# A two-helix minibinder against a DUF5680 protein

The surface this binder covers is a set of strands and their adjoining loops, where charged and polar side chains mingle with a few hydrophobic ones. It belongs to a DUF5680 domain-containing protein from the candidate phyla of bacteria, and the 63-residue binder lays two helices across it. All structures and outcomes here are computed predictions, and none comes from an experiment.

Target sequence: MGSVNKKKLVTFLTGARANTYAAGKGKVKPVFPGSTQLEYKEGDWLYRDIYNLGNKIFVGLETVYFKGKPVWSMCYYGDFKKMTEKEIDEILREALIKYKDKVRLWYQVEWKNKNFKYICTPDSREGIEEVSGLEEIYKDREKVYYLYYAGGLIG

Starting binder: NLTEADDKRFERLTKRLVKLQGQLEESKDAGDESPKAQAYRESLREQIADVQRQMRQIRRAAR

A model of the two together, with the target as the first chain:
């Protein structure tokens, strides 16, 4: 299944991310008990983000489907024990919107907002085929948030 | 947590990484598939990987 258009995949994925978690939208009934599930659909494309949240830890899985078949997926593990919900809204979600075309992919991102610094550092080469990296937020040089991500083409 | 010195070094590496990534994208957008252009892009990828290695070292030391 190497026929998926990678440019369209990237465009759909980044738009879907911006229209779900980052925007506080897209919630549907989860397929796993106790999880949160967000979805976004556009034509033949479906984005699903399903995650567990507890103890200020979140563990999840994003999947992009094309014509009902999974073609790309990414798992993540994040810890925000040292951030308030307001700080998550003002710093994390704002970064995910502002840099929606670059975050949690293969681009280096840095954004300073008052005494916060958001950083996303890829470990993978360029391209949607395989992505991995580390997202961090520092408050006055103290790390208050991190998220590891890894994923890529599966179809 | 980062020391002031490590924070400044990470910031310099970030600027270099963003610049290298931009150069790689410009080269790919230009569409030149000659052996010379492909070699240039691979050189950029090697420099990007080296910067990423240095950034990981800073993170490990900050632990």
């Amino acid at each position: 299944m190497g026929s998926v258009n990678k440019k369209k995949l990237v465009t759909f994925l980044t738009g879907a991310r911006a229209n779900t978690y980052a925007a506080g939208k897209g919630k549907v009934k989860p397929v796993f008990p106790g999880s949160t599930q967000l979805e976004y659909k556009e034509g033949d494309w479906l984005y699903r983000d399903i995650y567990n949240l507890g103890n200020k830890i979140f563990v999840g899985l994003e999947t992009v489907y094309f014509k009902g078949k999974p073609v790309w997926s990414m798992c993540y593990y994040g810890d925000f024990k040292k951030m308030t919900e307001k700080e998550i809204d003002e710093i994390l979600r704002e970064a995910l919107i502002k840099y929606k075309d670059k975050v949690r992919l293969w681009y280096q991102v840095e954004w300073k907002n008052k005494n916060f610094k958001y950083i996303c550092t890829p470990d993978s080469r360029e391209g949607i085929e395989e992505v991995s990296g580390l997202e961090e937020i520092y408050k006055d040089r103290e790390k208050v948030y991190y998220l590891y991500y890894a994923g890529g083409l599966i179809g | 947590n980062l020391t002031e010195a490590d924070d400044k070094r990470f910031e310099r590496l970030t600027k270099r990484l963003v610049k290298l990534q931009g150069q790689l994208e410009e080269s790919k957008d230009a569409g030149d598939e000659s052996p010379k252009a492909q070699a240039y892009r691979e050189s950029l990828r090697e420099q990007i990987a080296d910067v990423q290695r240095q950034m990981r070292q800073i993170r490990r030391a900050a632990r």

Each trial mutates the parent, meaning the best design so far, and is compared with it. Mutated residues always belong to the binder.

## The middle of helix 1

What does Thr14→Ser do? It comes out ahead in the prediction, and Ser14 is carried forward. Serine keeps threonine's hydrogen bonds to the target's Gln108 and Glu110 but fits less closely against Glu110, while the binder's Leu2 and Met55 each lose a contact. These changes do not explain the gain, though they suggest the methyl group is dispensable.

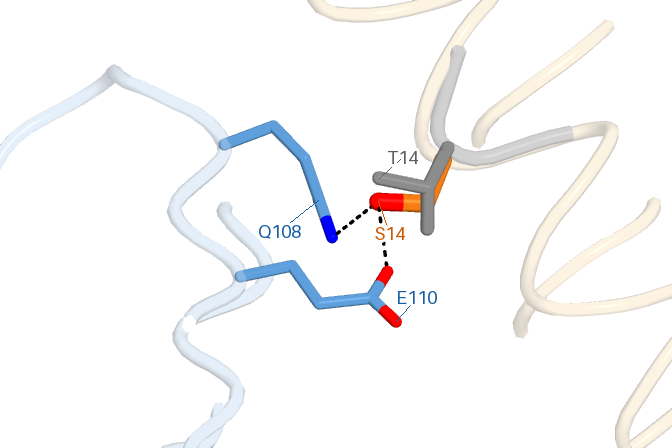
Thr14→Ser beside the target's Gln108 and Glu110, with the old side chain gray, the new one orange and target residues blue. Dashes in these pictures mark polar contacts in a single prediction; only those that persist from model to model count as bonds in the text.

## The charged patches at Glu126 and Lys117

How do Leu24→Ala, Lys28→Ala and Arg63→Gln fare together? The variant is predicted to bind much worse, so the parent stays. In helix 1, Leu24 rests against the target's Glu126 and Lys28 forms a salt bridge with it. The alanines make neither contact, and the binder's Arg45 lets go of Glu126 too. At the C-terminus, Gln63 loses arginine's hydrogen bond to the target's Tyr148. Releasing Glu126 is a plausible cause, though no mutation is tested alone.

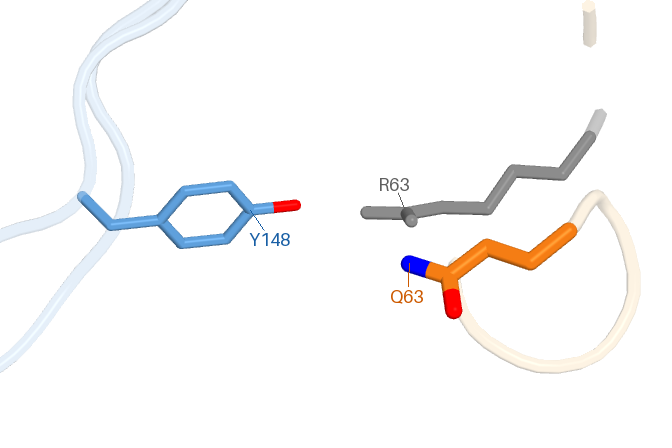
Arg63→Gln with the target's Tyr148.

What follows from Asp7→Ile, Lys28→Ile and Arg45→Glu? This trial falls far behind in the prediction and is dropped. The model cannot place the binder reliably, so the new contacts are unknown. In the parent, Asp7 pairs with the target's Lys117, while Lys28 and helix 2's Arg45 pair with its Glu126. Isoleucine cannot form salt bridges, and Glu45 would probably repel Glu126.

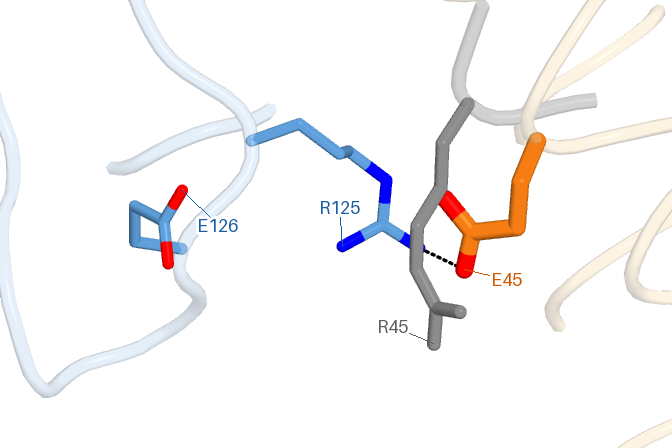
Arg45→Glu with the target's Arg125 and Glu126.

And Asp7→Trp with Gln52→His? The pair is expected to hurt badly and is not kept. Again no dependable binding position emerges. Tryptophan puts a bulky, uncharged ring where Asp7 meets the target's Lys117 and Arg141. Histidine may be unable to copy the hydrogen bonds from Gln52, in helix 2, to the backbone of the target's Pro122 and Ser124.

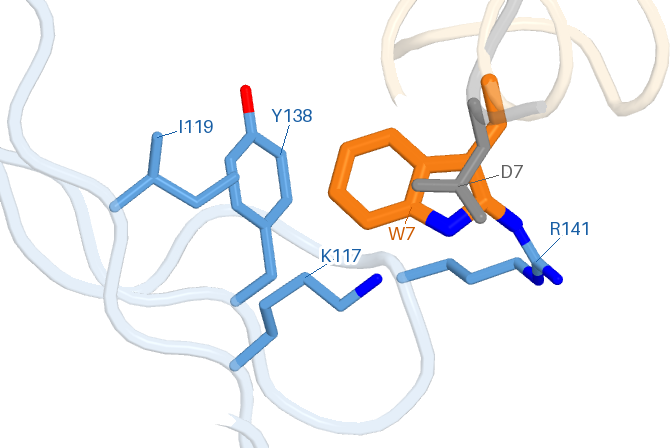
Asp7→Trp with the target's Lys117, Ile119, Tyr138 and Arg141.

## Across the strands

What happens with Glu11→Ser, Glu25→Asp and Arg56→Lys? The design is predicted to bind better and becomes the parent. Glu11, in helix 1, forms a salt bridge with the target's Lys112 but lies near the like-charged Glu110. Ser11 gives up that bridge and hydrogen bonds to Glu110 and Lys117 instead. Asp25 preserves the hydrogen bond and close contact with the target's Tyr107, whereas Lys56 loses arginine's salt bridge to Asp123. Relief of repulsion at position 11 may drive the gain, but the credit belongs to the set.

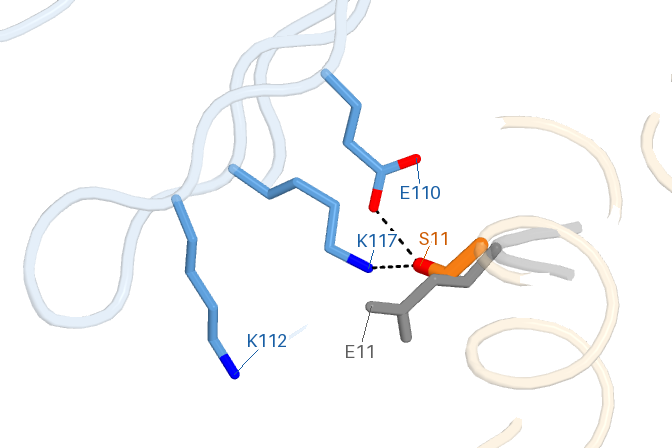
Glu11→Ser with the target's Glu110, Lys112 and Lys117.

What comes of Met55→Leu and Arg59→Gln in helix 2? Together they are expected to help, and both pass into the parent. Met55 only grazes the target's Gln108 and Thr121, while Leu55 settles against Thr121. Gln59 gives up arginine's salt bridge with Glu136 and its contact with Leu134, but lies against and hydrogen bonds to both Thr121 and Glu136. A snug fit may matter more here than charge pairing.

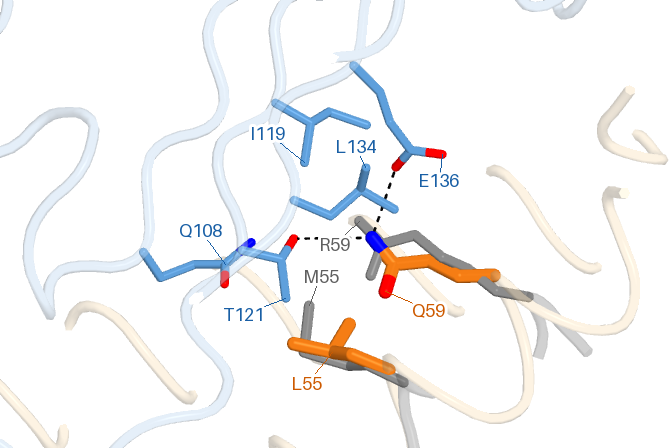
Met55→Leu and Arg59→Gln with the target's Gln108, Ile119, Thr121, Leu134 and Glu136.

Where do Phe10→Val and Ser11→Leu leave the design? It comes out behind in the prediction, and the parent stands. Phe10's ring rests on the target's Ile119, which the smaller valine hardly reaches. Leucine has no hydroxyl to continue Ser11's hydrogen bonds with Glu110 and Lys117. Both losses could contribute, and a new salt bridge from the binder's Glu42 to the target's Arg125 evidently does not offset them.

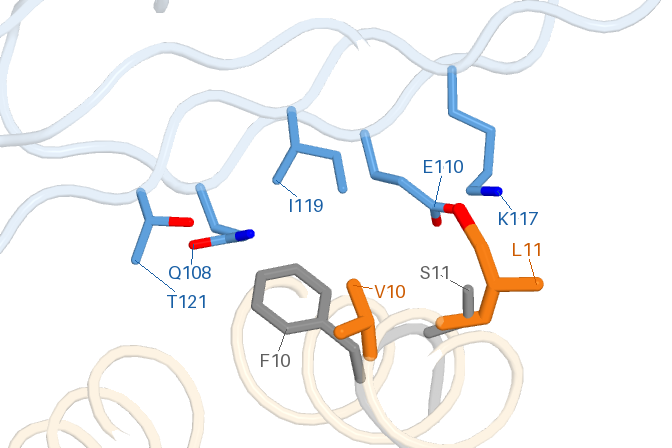
Phe10→Val and Ser11→Leu with the target's Gln108, Glu110, Lys117, Ile119 and Thr121.

## The binder's termini

What about Asn1→Gln? Predicted binding is about the same, and Asn1 stays. Asparagine touches the target's Glu142 and hydrogen bonds to the backbone of Lys143, whereas glutamine merely brushes Asp140, Arg141 and Glu142. The contacts of this terminal residue seem to count for little.

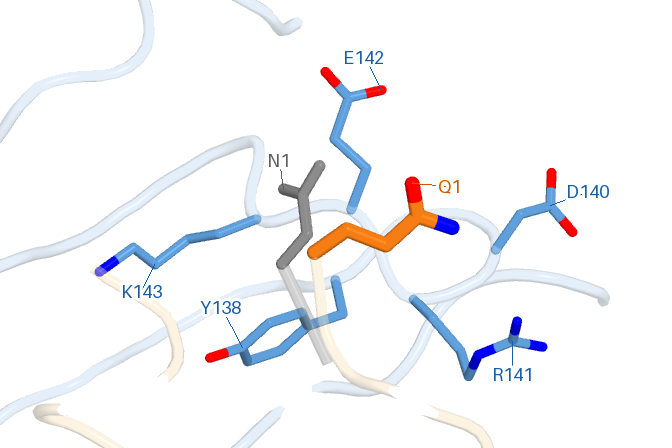
Asn1→Gln with the target's Tyr138, Asp140, Arg141, Glu142 and Lys143.

How does the design respond to Val18→Ile and Arg63→Met? It comes out level in the prediction, leaving the parent in place. Ile18, in helix 1, sits against the target's Gln108 just as valine does. Met63 loses the hydrogen bond to Tyr148 and only skims that residue and Lys143. Unless the two mutations cancel, that bond is expendable.

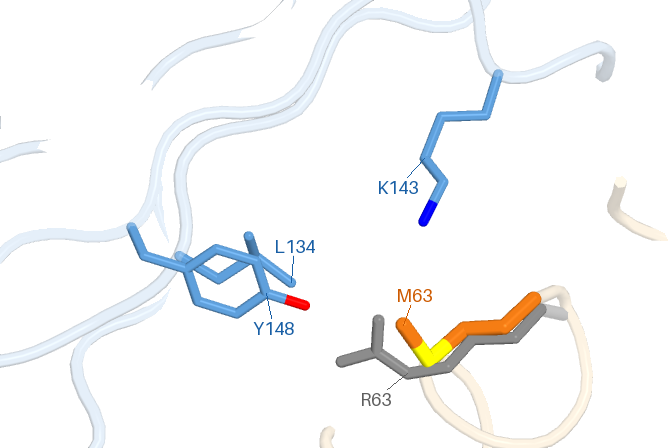
Arg63→Met with the target's Leu134, Lys143 and Tyr148.

## The loops bordering the strands

What is the effect of Asn1→Tyr, Lys28→Glu and Lys56→Gln? Binding is predicted to be far worse, and none is adopted. Tyr1 still touches the target's Glu142 but lacks the bond to Lys143, and Gln56 gains a hydrogen bond to Asp123. Glu28 loses the salt bridge to Glu126, against which the binder's Leu24 and Arg45 also stop resting. Since position 1 tolerates glutamine, the charge reversal at 28 is the likelier cause.

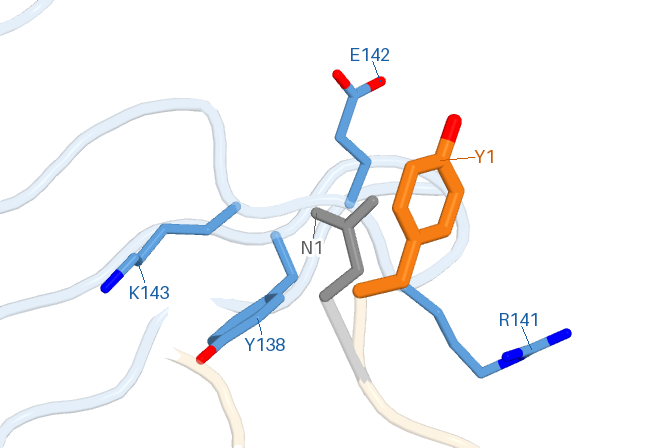
Asn1→Tyr with the target's Tyr138, Arg141, Glu142 and Lys143.

What do Glu4→Asp and Arg45→His bring? They are expected to hurt, and the parent is retained. Early in helix 1, Asp4 turns a glancing contact with the target's Arg141 into a salt bridge. His45, shorter than arginine and mostly neutral, loses the bridge to Glu126 and scarcely meets it or Arg125. That pairing appears to outweigh both the new bridge and any relief from having Arg45 near the positive Arg125.

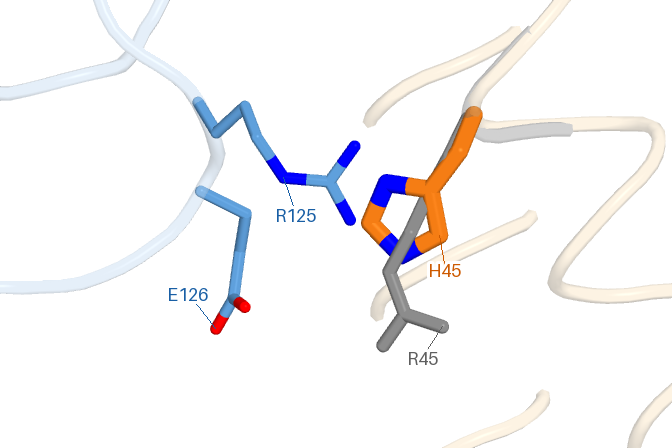
Arg45→His with the target's Arg125 and Glu126.

How do Gln21→Val and Gln52→Asn compare with the parent? They land far behind in the prediction and are set aside. Gln21, in helix 1, hydrogen bonds to the backbone of the target's Trp106 and Gln108, while valine keeps only the contact with Tyr107. Asn52 still bonds to the backbone of Pro122 but no longer to Ser124. Glutamine's reach and amide group probably help fix the helices against these loops.

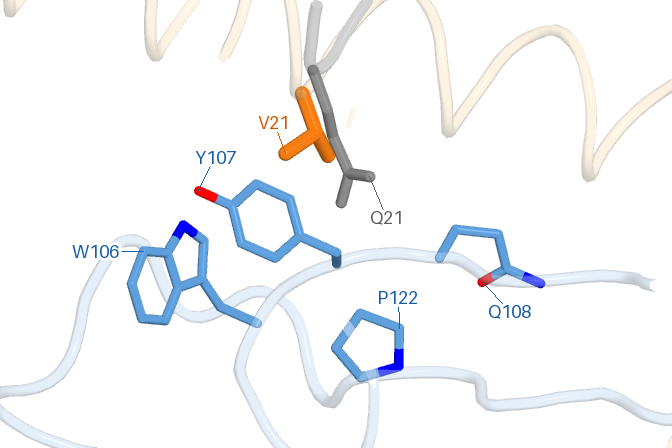
Gln21→Val with the target's Trp106, Tyr107, Gln108 and Pro122.

What does the model make of Asp7→Arg and Leu24→Met? It predicts much worse binding, so the parent continues. No trustworthy placement shows whether Met24 still meets the target's Glu126. Arg7 would bring a positive charge next to the target's Lys117 and Arg141. Every replacement of Asp7 so far removes its negative charge and leaves the placement uncertain, although each comes with other mutations.

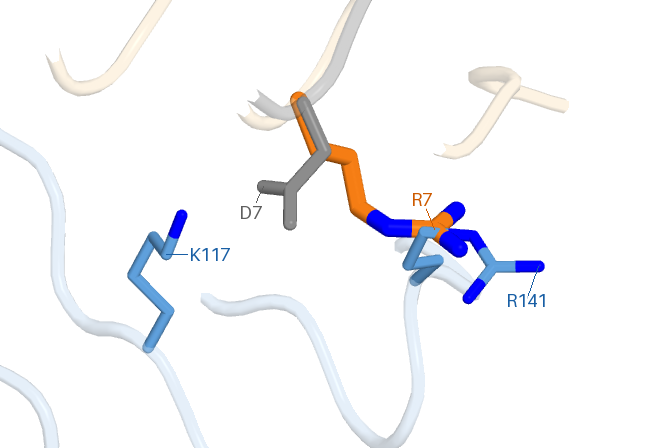
Asp7→Arg, laid onto the parent's pose, with the target's Lys117 and Arg141.

## Around Tyr138

What results from Leu2→Lys and Leu17→Gln? The variant comes out far behind in the prediction and is discarded. The binder adopts a different pose. Leu2 nestles against the target's Tyr138 and Arg141 and makes backbone hydrogen bonds with Arg141, but Lys2 holds no lasting contact, perhaps because that arginine repels it. In helix 1, Gln17 trades leucine's contact with Gln108 for one with Tyr107 and a hydrogen bond to the backbone of Trp106. Either mutation could cause the shift.

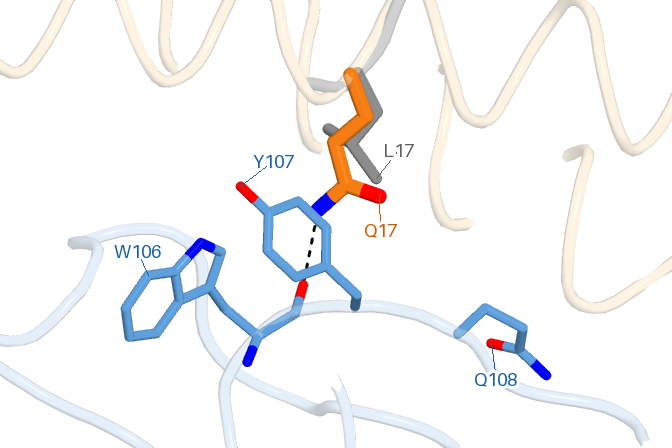
Leu17→Gln, with the old binder laid onto the new pose, beside the target's Trp106, Tyr107 and Gln108.

How do Gln59→His and Ala62→Lys turn out? The prediction puts them behind, and the parent holds. His59 keeps a hydrogen bond to the target's Glu136 but loses the one to Thr121 and the close fit against both. At the end of helix 2, Ala62 just grazes Tyr138, and Lys62 instead brushes the like-charged Lys143. The looser fit at 59 is a plausible explanation.

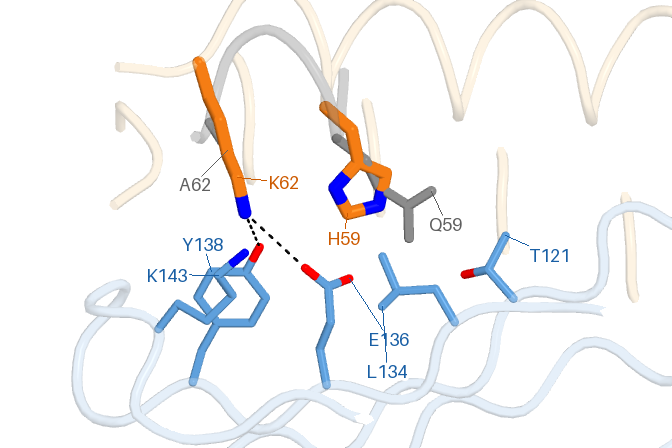
Gln59→His and Ala62→Lys with the target's Thr121, Leu134, Glu136, Tyr138 and Lys143.

What does Leu2→Gln do alone? It is predicted to bind worse, so Leu2 remains. Glutamine keeps the contact with the target's Tyr138 and a backbone bond to Arg141, and adds a hydrogen bond to Lys117. However, it no longer lies against Arg141, and the binder's Ser11 loses its own bond to Lys117. Together with the lysine variant, this suggests that position 2 suits a nonpolar side chain.

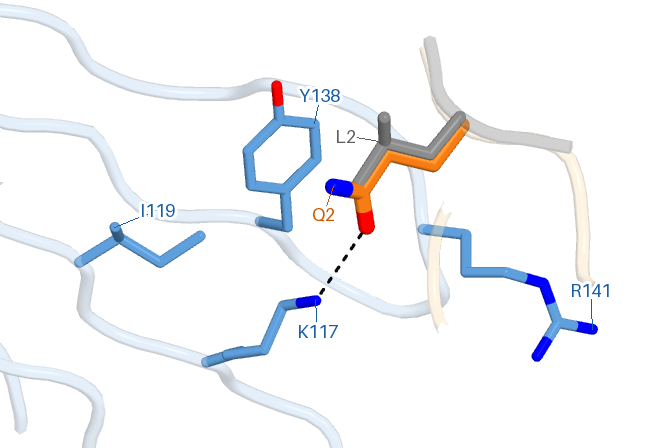
Leu2→Gln with the target's Lys117, Ile119, Tyr138 and Arg141.

## What this target wants

The best design carries Glu11→Ser, Thr14→Ser, Glu25→Asp, Met55→Leu, Arg56→Lys and Arg59→Gln. It is predicted to bind far better than the starting binder, and its interface is modelled with confidence.

Final binder: NLTEADDKRFSRLSKRLVKLQGQLDESKDAGDESPKAQAYRESLREQIADVQRQLKQIQRAAR

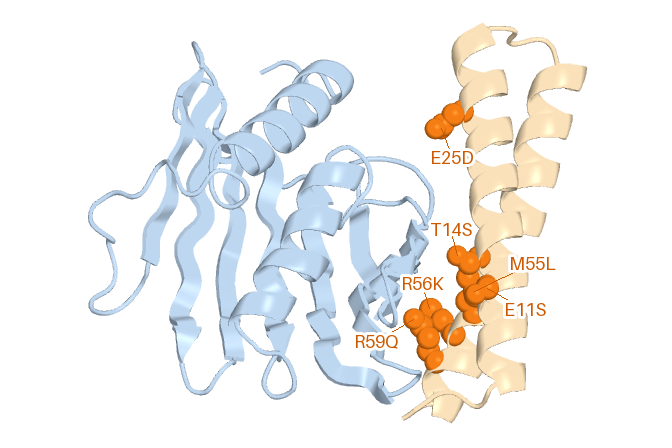
The whole final complex, with the target pale blue, the binder pale orange and the side chains that differ from the start as orange spheres.

The predictions favor complementary charges at both ends of the site: the binder's Asp7 facing the target's Lys117, and its Lys28 and Arg45 facing Glu126, with Leu24 alongside. They favor hydrophobic side chains at Leu2, Phe10 and Leu55, against the target's Tyr138, Ile119 and Thr121 respectively.

Neutral polar side chains fare well in between. Serines at 11 and 14 bond to the target's Glu110, glutamines at 21 and 52 reach its backbone, and Gln59 spans its Thr121 and Glu136. Binder positions 1, 18 and 63 appear more tolerant.

The predictions argue against removing or reversing the charges at 7, 28 and 45, shortening Gln21 and Gln52, shrinking Phe10, or making position 2 polar. Most of this evidence comes from combined mutations, so the share of any one residue remains an inference.